# Side-chain replacements at an antibody interface with a bacterial protein

The binder covers a largely helical surface where charged side chains lie beside exposed hydrophobic ones. This surface belongs to the target, a bacterial protein annotated as "RNA signal recognition particle 4.5S RNA". The binder is an antibody Fv with a heavy and a light chain. All structures and outcomes here come from computational prediction, and none is measured.

Target sequence: MPKYVDGFVLPVPKKNLAAYFKMAKAASKVWRDHGALEYRECVGEDMKVKFGTPFPKQMNCKPSETVVFSWIVYKSRAHRDQVNAKVMKDPRIAEMCDEKNMPFDAKRMLYGGFSVAVEI

Starting design: VH: EVQLVQSGAEVKKPGESLKISCKGSGYWGFAGLIGWVRQMPGKGLEWMGIIYLLDDDTRYSPSFQGQVTISADKSITTAYLQWSSLKASDTAMYYCARSNPFISVNVLFLWGQGTLVTVSS VL: DIVMTQTPLSSPVTLGQPASISCRSSQSLEDDYGKNWLSWLQQRPGQPPRLLIYEAYYRASGVPDRFSGSGAGTDFTLKISRVEAEDVGVYYCMQTDEPPWTFGGGTKVEIK

Structure prediction before any mutation:
Amino acid sequence: MPKYVDGFVLPVPKKNLAAYFKMAKAASKVWRDHGALEYRECVGEDMKVKFGTPFPKQMNCKPSETVVFSWIVYKSRAHRDQVNAKVMKDPRIAEMCDEKNMPFDAKRMLYGGFSVAVEI
Amino acid sequence: EVQLVQSGAEVKKPGESLKISCKGSGYWGFAGLIGWVRQMPGKGLEWMGIIYLLDDDTRYSPSFQGQVTISADKSITTAYLQWSSLKASDTAMYYCARSNPFISVNVLFLWGQGTLVTVSS
Amino acid sequence: DIVMTQTPLSSPVTLGQPASISCRSSQSLEDDYGKNWLSWLQQRPGQPPRLLIYEAYYRASGVPDRFSGSGAGTDFTLKISRVEAEDVGVYYCMQTDEPPWTFGGGTKVEIK
Repeated sequence: MPKYVDGFVLPVPKKNLAAYFKMAKAASKVWRDHGALEYRECVGEDMKVKFGTPFPKQMNCKPSETVVFSWIVYKSRAHRDQVNAKVMKDPRIAEMCDEKNMPFDAKRMLYGGFSVAVEI
Repeated sequence: EVQLVQSGAEVKKPGESLKISCKGSGYWGFAGLIGWVRQMPGKGLEWMGIIYLLDDDTRYSPSFQGQVTISADKSITTAYLQWSSLKASDTAMYYCARSNPFISVNVLFLWGQGTLVTVSS
Repeated sequence: DIVMTQTPLSSPVTLGQPASISCRSSQSLEDDYGKNWLSWLQQRPGQPPRLLIYEAYYRASGVPDRFSGSGAGTDFTLKISRVEAEDVGVYYCMQTDEPPWTFGGGTKVEIK
């Protein structure tokens, strides 16, 4: 059965990056405790590209914003669904999902699940 | 454990207003939806409508459009179903249910215990 | 509106024997990604509905592996490989492919 990946791309105000990665570090522990294989949170660095569309342009980023690219790896689609069911019931996640305290605008986040087609 | 807890049973008369609640704990978030389902005595399940939590976009079954109002208050993690004027035919069990957008977008994973509404003169 | 037709209406079964419930939809529930937007719910006597199967095939958390879903398009089946006493109740299929979301009429499973 192929591995499975949840992918995220979102604009984050630069002033909120410290708060965002503090939240991301706490979230990573929750996903890993429930069996996720990998959890990565990456900040954009090399974004001026001529092959394809740059992430900041596609995301309509303001100069005050940066792009975060994140993913979570699971054993399979079924495993991903089991992990996410447990994560969503975890009390530690409730504190992070408070709309008032979100360091980013969830309406501008790209999210989806991907089946791994090629790996080595 | 995360649950949806609904307000208690109601005994009402025709013409009265009513607002019942569905309170979530734990993962009340900016994504997903809350749905409302009616079950008349001895009958099956009927979808009444849903509210999307991110933008409060609300969709009703045609059978219930204009009959009820679905709303949410994210500050207290609560969704509501309300009638401005109850009818005897509104006597039923009412369930709320919630999606998990990190598993499947249109699936009602978690169900409340139900609220029995009795409307009689 | 998508009409959901369940058969049988009643399924008396002997403990330990299999049960099979059919659900037919008036139009395909398959989306452009090949997902079938069909759920199976269980309602035990006096209890709220409980999700068993979603996207036609996946078991919800905590659902025993004696429950399985199959089918695609317009024809779907819920199977219980060995019925236990706790499986008594009414089973519903539900489509969430196109609003208004609709349920089947229910199938009562009981021990004979």

Residues are numbered sequentially along each chain, without an antibody numbering scheme. Each candidate is built from and compared with the template, meaning the best design so far.

## Heavy G29I and heavy I103V

Heavy Gly29, in CDR-H1, has no consistent target contact. Heavy Ile103, in CDR-H3, makes backbone hydrogen bonds with target Arg77 and Arg80 and rests against target Asp81, Asn84 and Ala85. The candidate comes out ahead in the prediction and becomes the template.

Heavy Ile29 now reaches target Met88, while heavy Val103 keeps the contacts of the isoleucine. Added hydrophobic contact with the methionine may explain the gain, although neither replacement is tested alone.

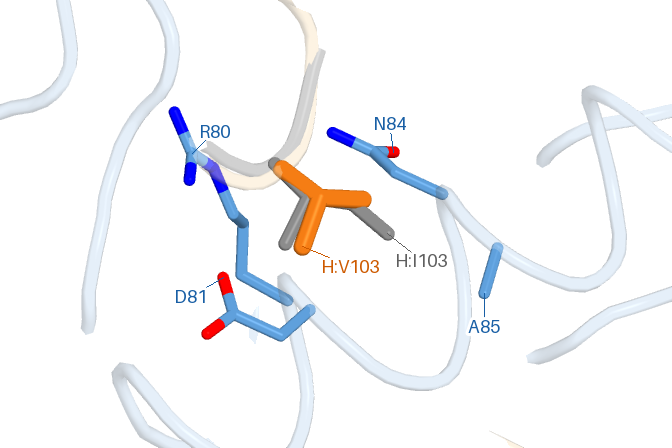
Heavy I103V is shown with target Arg80, Asp81, Asn84 and Ala85, with the old side chain gray, the new one orange and target residues blue. Throughout, dashed lines are the polar contacts of just the one model drawn; the text goes by what most predictions agree on, which may be fewer bonds.

## Heavy V103S and light K35E

Heavy Val103 sits against the target helix bearing Asp81, Asn84 and Ala85, and light Lys35, in CDR-L1, holds a positive charge near target Arg77. Together the replacements are predicted to weaken binding greatly, so the template stays.

The candidate cannot be placed reliably on the target. Glutamate should in principle suit a nearby arginine, which casts suspicion on the loss of valine's nonpolar surface, but the two effects cannot be separated.

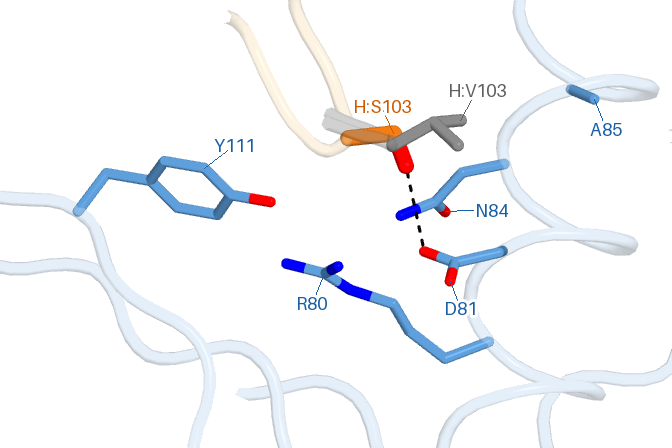
Heavy V103S is shown with target Arg80, Asp81, Asn84, Ala85 and Tyr111.

## Heavy L54W

Heavy Leu54, in CDR-H2, lies against target Ala106 and Lys107. With tryptophan here, the candidate falls far behind in the prediction and is set aside.

No dependable binding arrangement emerges. The rigid indole is probably too large for a space that accommodates leucine.

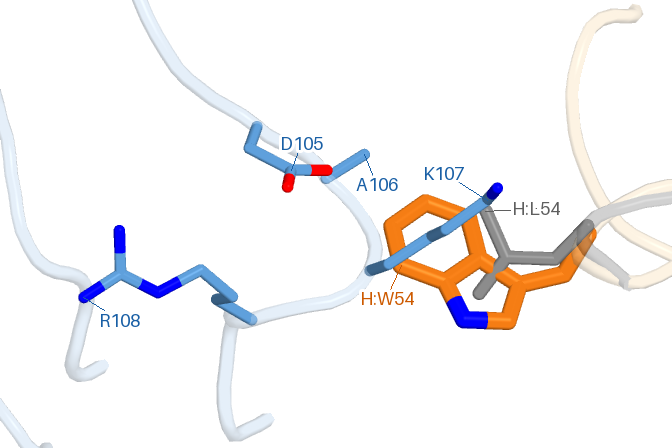
Heavy L54W is overlaid on the template's pose beside target Asp105, Ala106, Lys107 and Arg108.

## Heavy F30K

In the template, heavy Phe30 of CDR-H1 contacts target Glu99 and Met102. Lysine is predicted to weaken binding sharply, and phenylalanine is retained.

The modelled complex is too uncertain to assign new contacts. Although lysine might pair with the glutamate, the result suggests that the broad nonpolar face of the ring matters more here than a complementary charge.

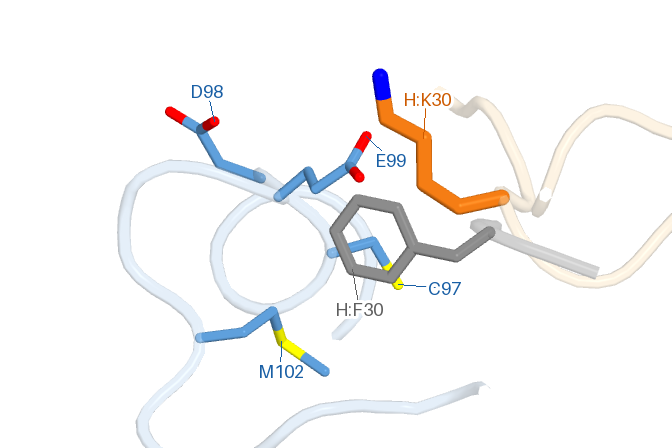
Heavy F30K is shown with target Cys97, Asp98, Glu99 and Met102.

## Light D32S and light K35Q

Both positions lie in CDR-L1, where light Asp32 makes no lasting target contact and light Lys35 neighbors target Arg77. The candidate comes out about level in the prediction, and neither replacement is kept.

Light Ser32 also stays clear of the target, and light Gln35 only grazes the arginine. Removing the like-charge pairing brings no evident benefit in this combination.

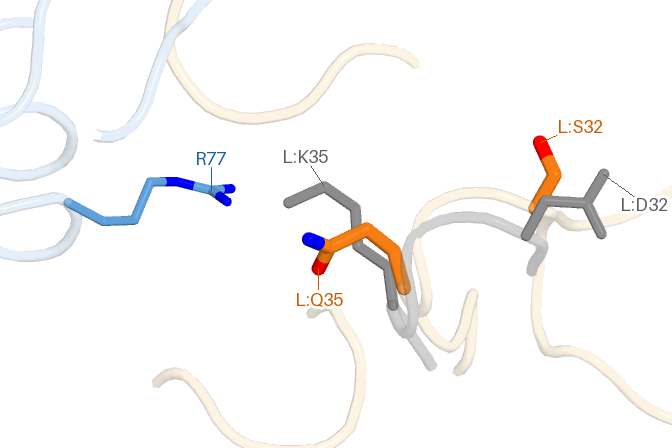
Light K35Q and light D32S are shown with target Arg77.

## Light S61Q

Light Ser61, in CDR-L2, brushes target Ala85 and Lys89. Glutamine leaves predicted binding essentially unchanged, so the template stands.

The longer side chain makes glancing contact with the same residues and target Lys86, and elsewhere heavy Trp28 settles against target Met88. Light position 61 appears to lie on the rim, where a larger polar group fits but adds little.

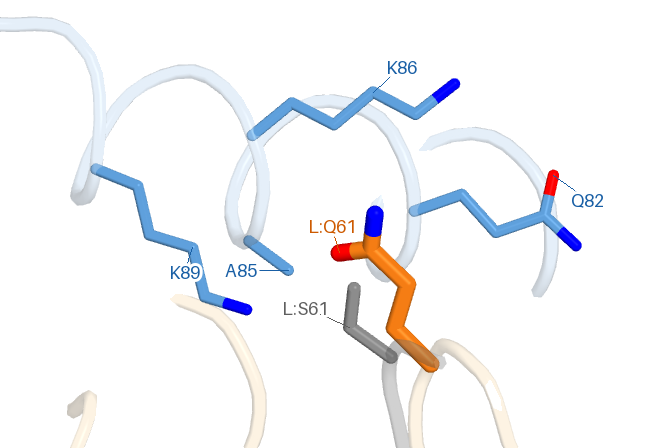
Light S61Q is shown with target Gln82, Ala85, Lys86 and Lys89.

## Heavy V103W

Heavy Val103 combines backbone hydrogen bonds to target Arg77 and Arg80 with close contact along the same helix. Tryptophan puts the candidate far behind in the prediction, and valine remains.

The model finds no trustworthy placement. Since isoleucine and valine both fit, the likely problem is bulk: a large ring could push the loop away from its hydrogen-bond partners.

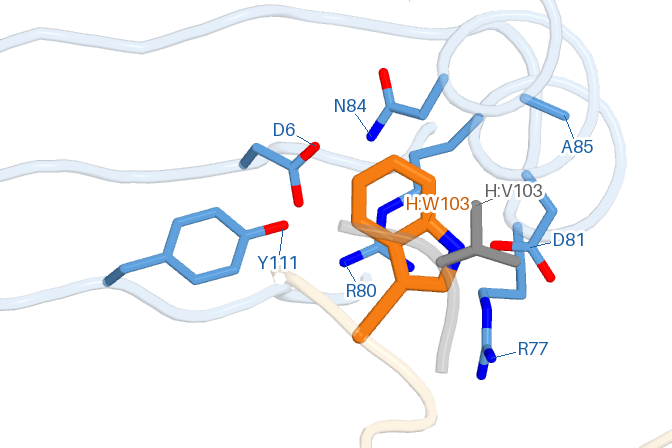
Heavy V103W is overlaid on the template's pose among target residues including Arg77, Arg80, Asp81, Asn84 and Tyr111.

## Light Y58R and light D97L

Light Tyr58, in CDR-L2, leans on target Arg77, while light Asp97, in CDR-L3, has no regular target partner. The pair is predicted to strengthen binding, and both replacements enter the template.

Light Arg58 still lies against target Arg77 despite their like charges, and light Leu97 remains out of contact. Arginine side chains can stack, which may make this pairing tolerable. The contacts nevertheless do not explain the gain, and either replacement could be responsible.

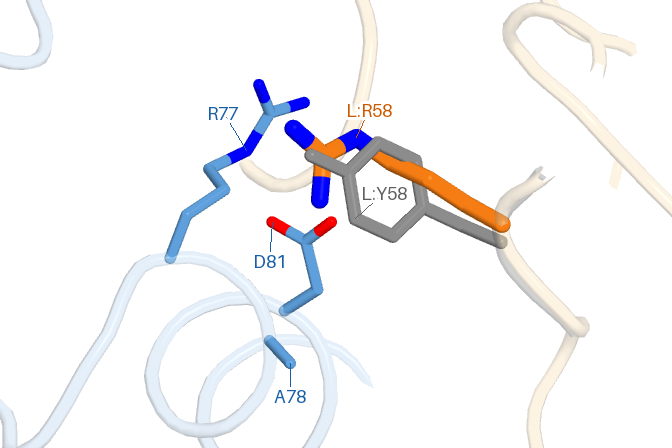
Light Y58R is shown with target Arg77, Ala78 and Asp81.

## Heavy Y27L and heavy N100W

Heavy Tyr27 of CDR-H1 and heavy Asn100 of CDR-H3 both press against target Met88. This candidate comes out far behind in the prediction and is dropped.

Heavy Leu27 loses the methionine and only skims target Cys97, while heavy Trp100 contacts target Met88 and Lys89. Heavy Phe102 gains contact with target Phe8, but heavy Val103 no longer rests on target Asn84 and Ala85. The tryptophan may shift CDR-H3 out of its seat, and the missing tyrosine ring may add to the cost.

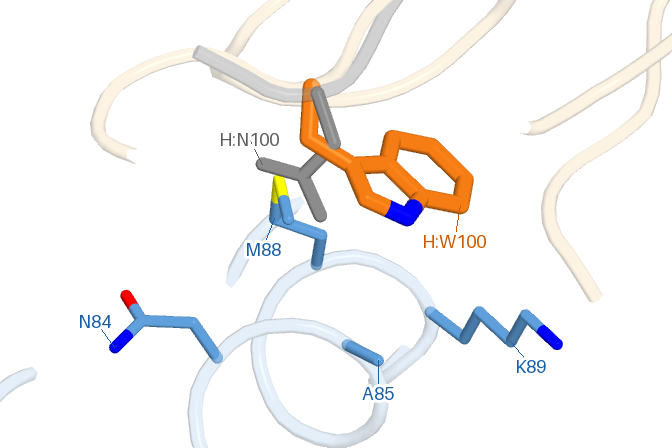
Heavy N100W is shown with target Asn84, Ala85, Met88 and Lys89.

## Light K35Q and light Y54K

Light Lys35 lies near target Arg77, and light Tyr54, a framework residue, hydrogen-bonds to target Asp81. The replacements are predicted to weaken binding by a wide margin and are not carried forward.

Light Gln35 again just reaches target Arg77. Light Lys54 forms a salt bridge with target Asp81 but also brings positive charge close to that arginine. Meanwhile, heavy Val103 loses its backbone hydrogen bond to target Arg77 and its contact with target Ala85. Because light K35Q appeared earlier in a neutral pair, light Y54K is the likelier cause, suggesting that a new salt bridge need not repay the disturbance around it.

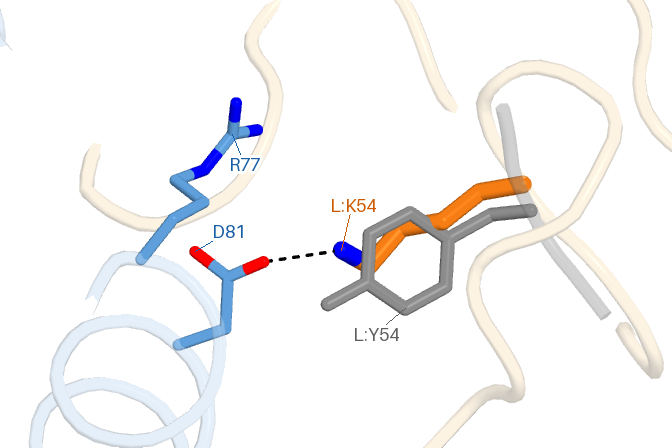
Light Y54K is shown with target Arg77 and Asp81.

## Heavy P101L and light E55R

Heavy Pro101, in CDR-H3, makes marginal contact with target Tyr111, and light Glu55, in CDR-L2, forms a salt bridge with target Arg77. The prediction puts this candidate far behind, leaving the template unchanged.

Its position on the target is unresolved. Reversing the charge plausibly turns attraction into repulsion, and removing proline may also loosen CDR-H3.

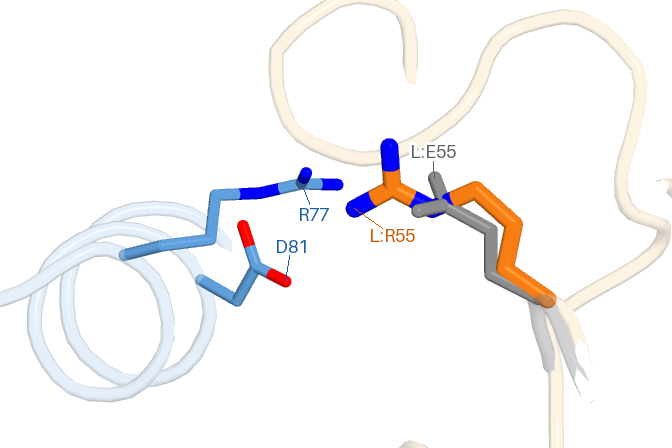
Light E55R is overlaid on the template's pose beside target Arg77 and Asp81.

## Heavy N100K and heavy F102Q

Heavy Asn100 touches target Met88. Heavy Phe102 makes backbone hydrogen bonds with target Arg80 and Asn84 and lies against target Asn84 and Tyr111. The two replacements are predicted to weaken binding severely, and both are discarded.

No credible complex is available to inspect. Loss of the aromatic ring, a new charge beside the methionine, or both could account for the result.

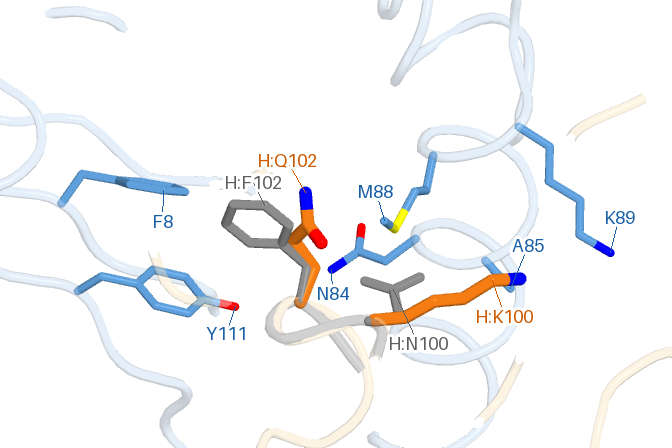
Heavy F102Q and heavy N100K are overlaid on the template's pose among target residues including Phe8, Asn84, Met88 and Tyr111.

## Heavy N100V and light R58K

Heavy Asn100 adjoins target Met88, and light Arg58 rests against target Arg77. The candidate lands far behind in the prediction, so the template keeps both residues.

The binding geometry is again uncertain. Branched valine may distort CDR-H3, while lysine keeps the positive charge without arginine's flat stacking surface. Neither explanation is tested separately.

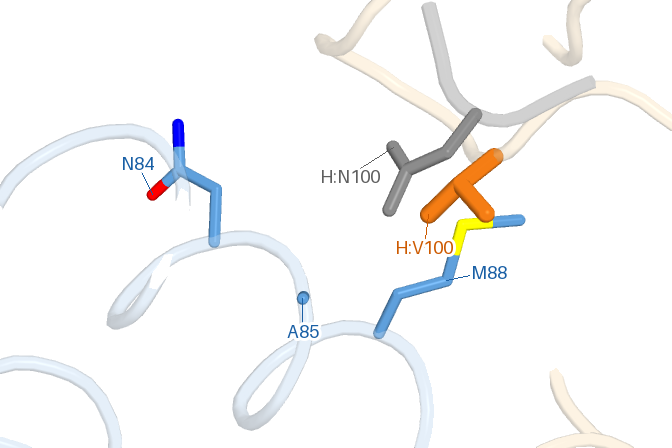
Heavy N100V is overlaid on the template's pose beside target Asn84, Ala85 and Met88.

## Light K35N

Light Lys35 places its charge near target Arg77, as light Arg58 also does in this template. Asparagine is predicted to strengthen binding, and the candidate becomes the template.

Light Asn35 makes no persistent target contact, so relief of repulsion is a plausible reason. Charge removal is not a complete explanation, since candidates with glutamine or glutamate here did not improve. Each of those carried a second replacement, however, and asparagine's shorter reach may also matter.

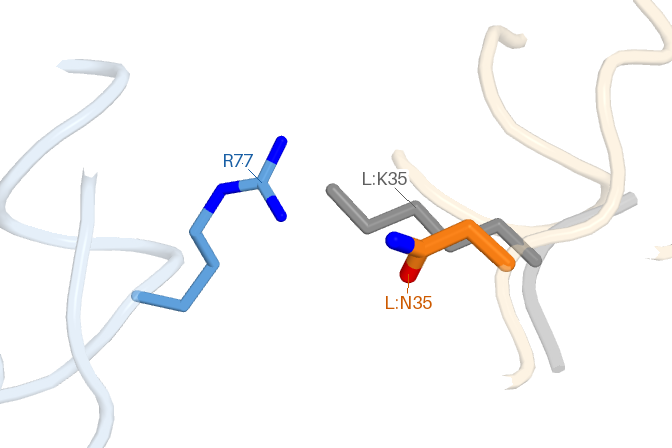
Light K35N is shown with target Arg77.

## The design with heavy G29I and I103V and light K35N, Y58R and D97L

The best design overall carries these five replacements. It comes out far ahead of the starting design in the prediction, and its interface is modelled with moderate confidence.

Final design: VH: EVQLVQSGAEVKKPGESLKISCKGSGYWIFAGLIGWVRQMPGKGLEWMGIIYLLDDDTRYSPSFQGQVTISADKSITTAYLQWSSLKASDTAMYYCARSNPFVSVNVLFLWGQGTLVTVSS VL: DIVMTQTPLSSPVTLGQPASISCRSSQSLEDDYGNNWLSWLQQRPGQPPRLLIYEAYRRASGVPDRFSGSGAGTDFTLKISRVEAEDVGVYYCMQTLEPPWTFGGGTKVEIK

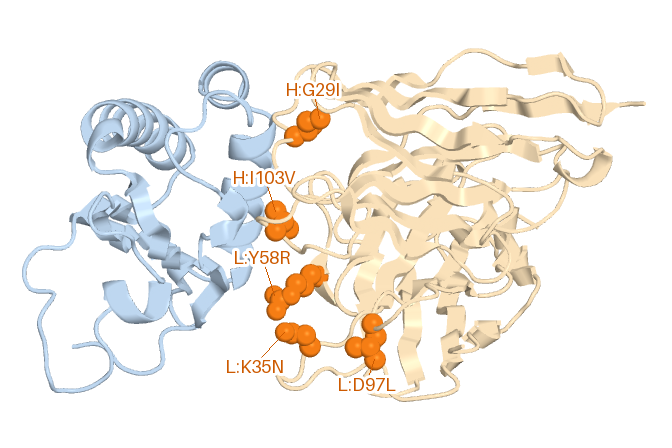
The whole final complex is shown with the target pale blue, the binder pale orange and the side chains that differ from the start as orange spheres.

## What the target wants from a binder

The predictions favor a closely fitted CDR-H3 along the target helix from Arg77 to Lys89. Heavy position 103 suits a compact aliphatic residue such as valine, with its backbone hydrogen bonds to target Arg77 and Arg80 intact. An aromatic ring at heavy 102 covers target Asn84, Met88 and Tyr111. That ring, heavy Asn100 and heavy Pro101 all seem worth keeping, although each was changed only in a pair.

Around this core, the favored contacts are largely nonpolar. Heavy Tyr27 meets target Met88, heavy Trp28 meets target Ile93 and Cys97, and heavy Phe30 and Leu54 meet target Ala106. On the light chain, the predictions favor a hydrogen-bonding Tyr54 for target Asp81, an acidic Glu55 for target Arg77, and a short, neutral Asn35. Light Arg58 is accommodated, but its benefit cannot be separated from that of light Leu97.

The predictions disfavor tryptophan at heavy 54 or 103 and lysine at heavy 30. Paired replacements also argue, less directly, against serine at heavy 103 and positive charge at light 54 or 55.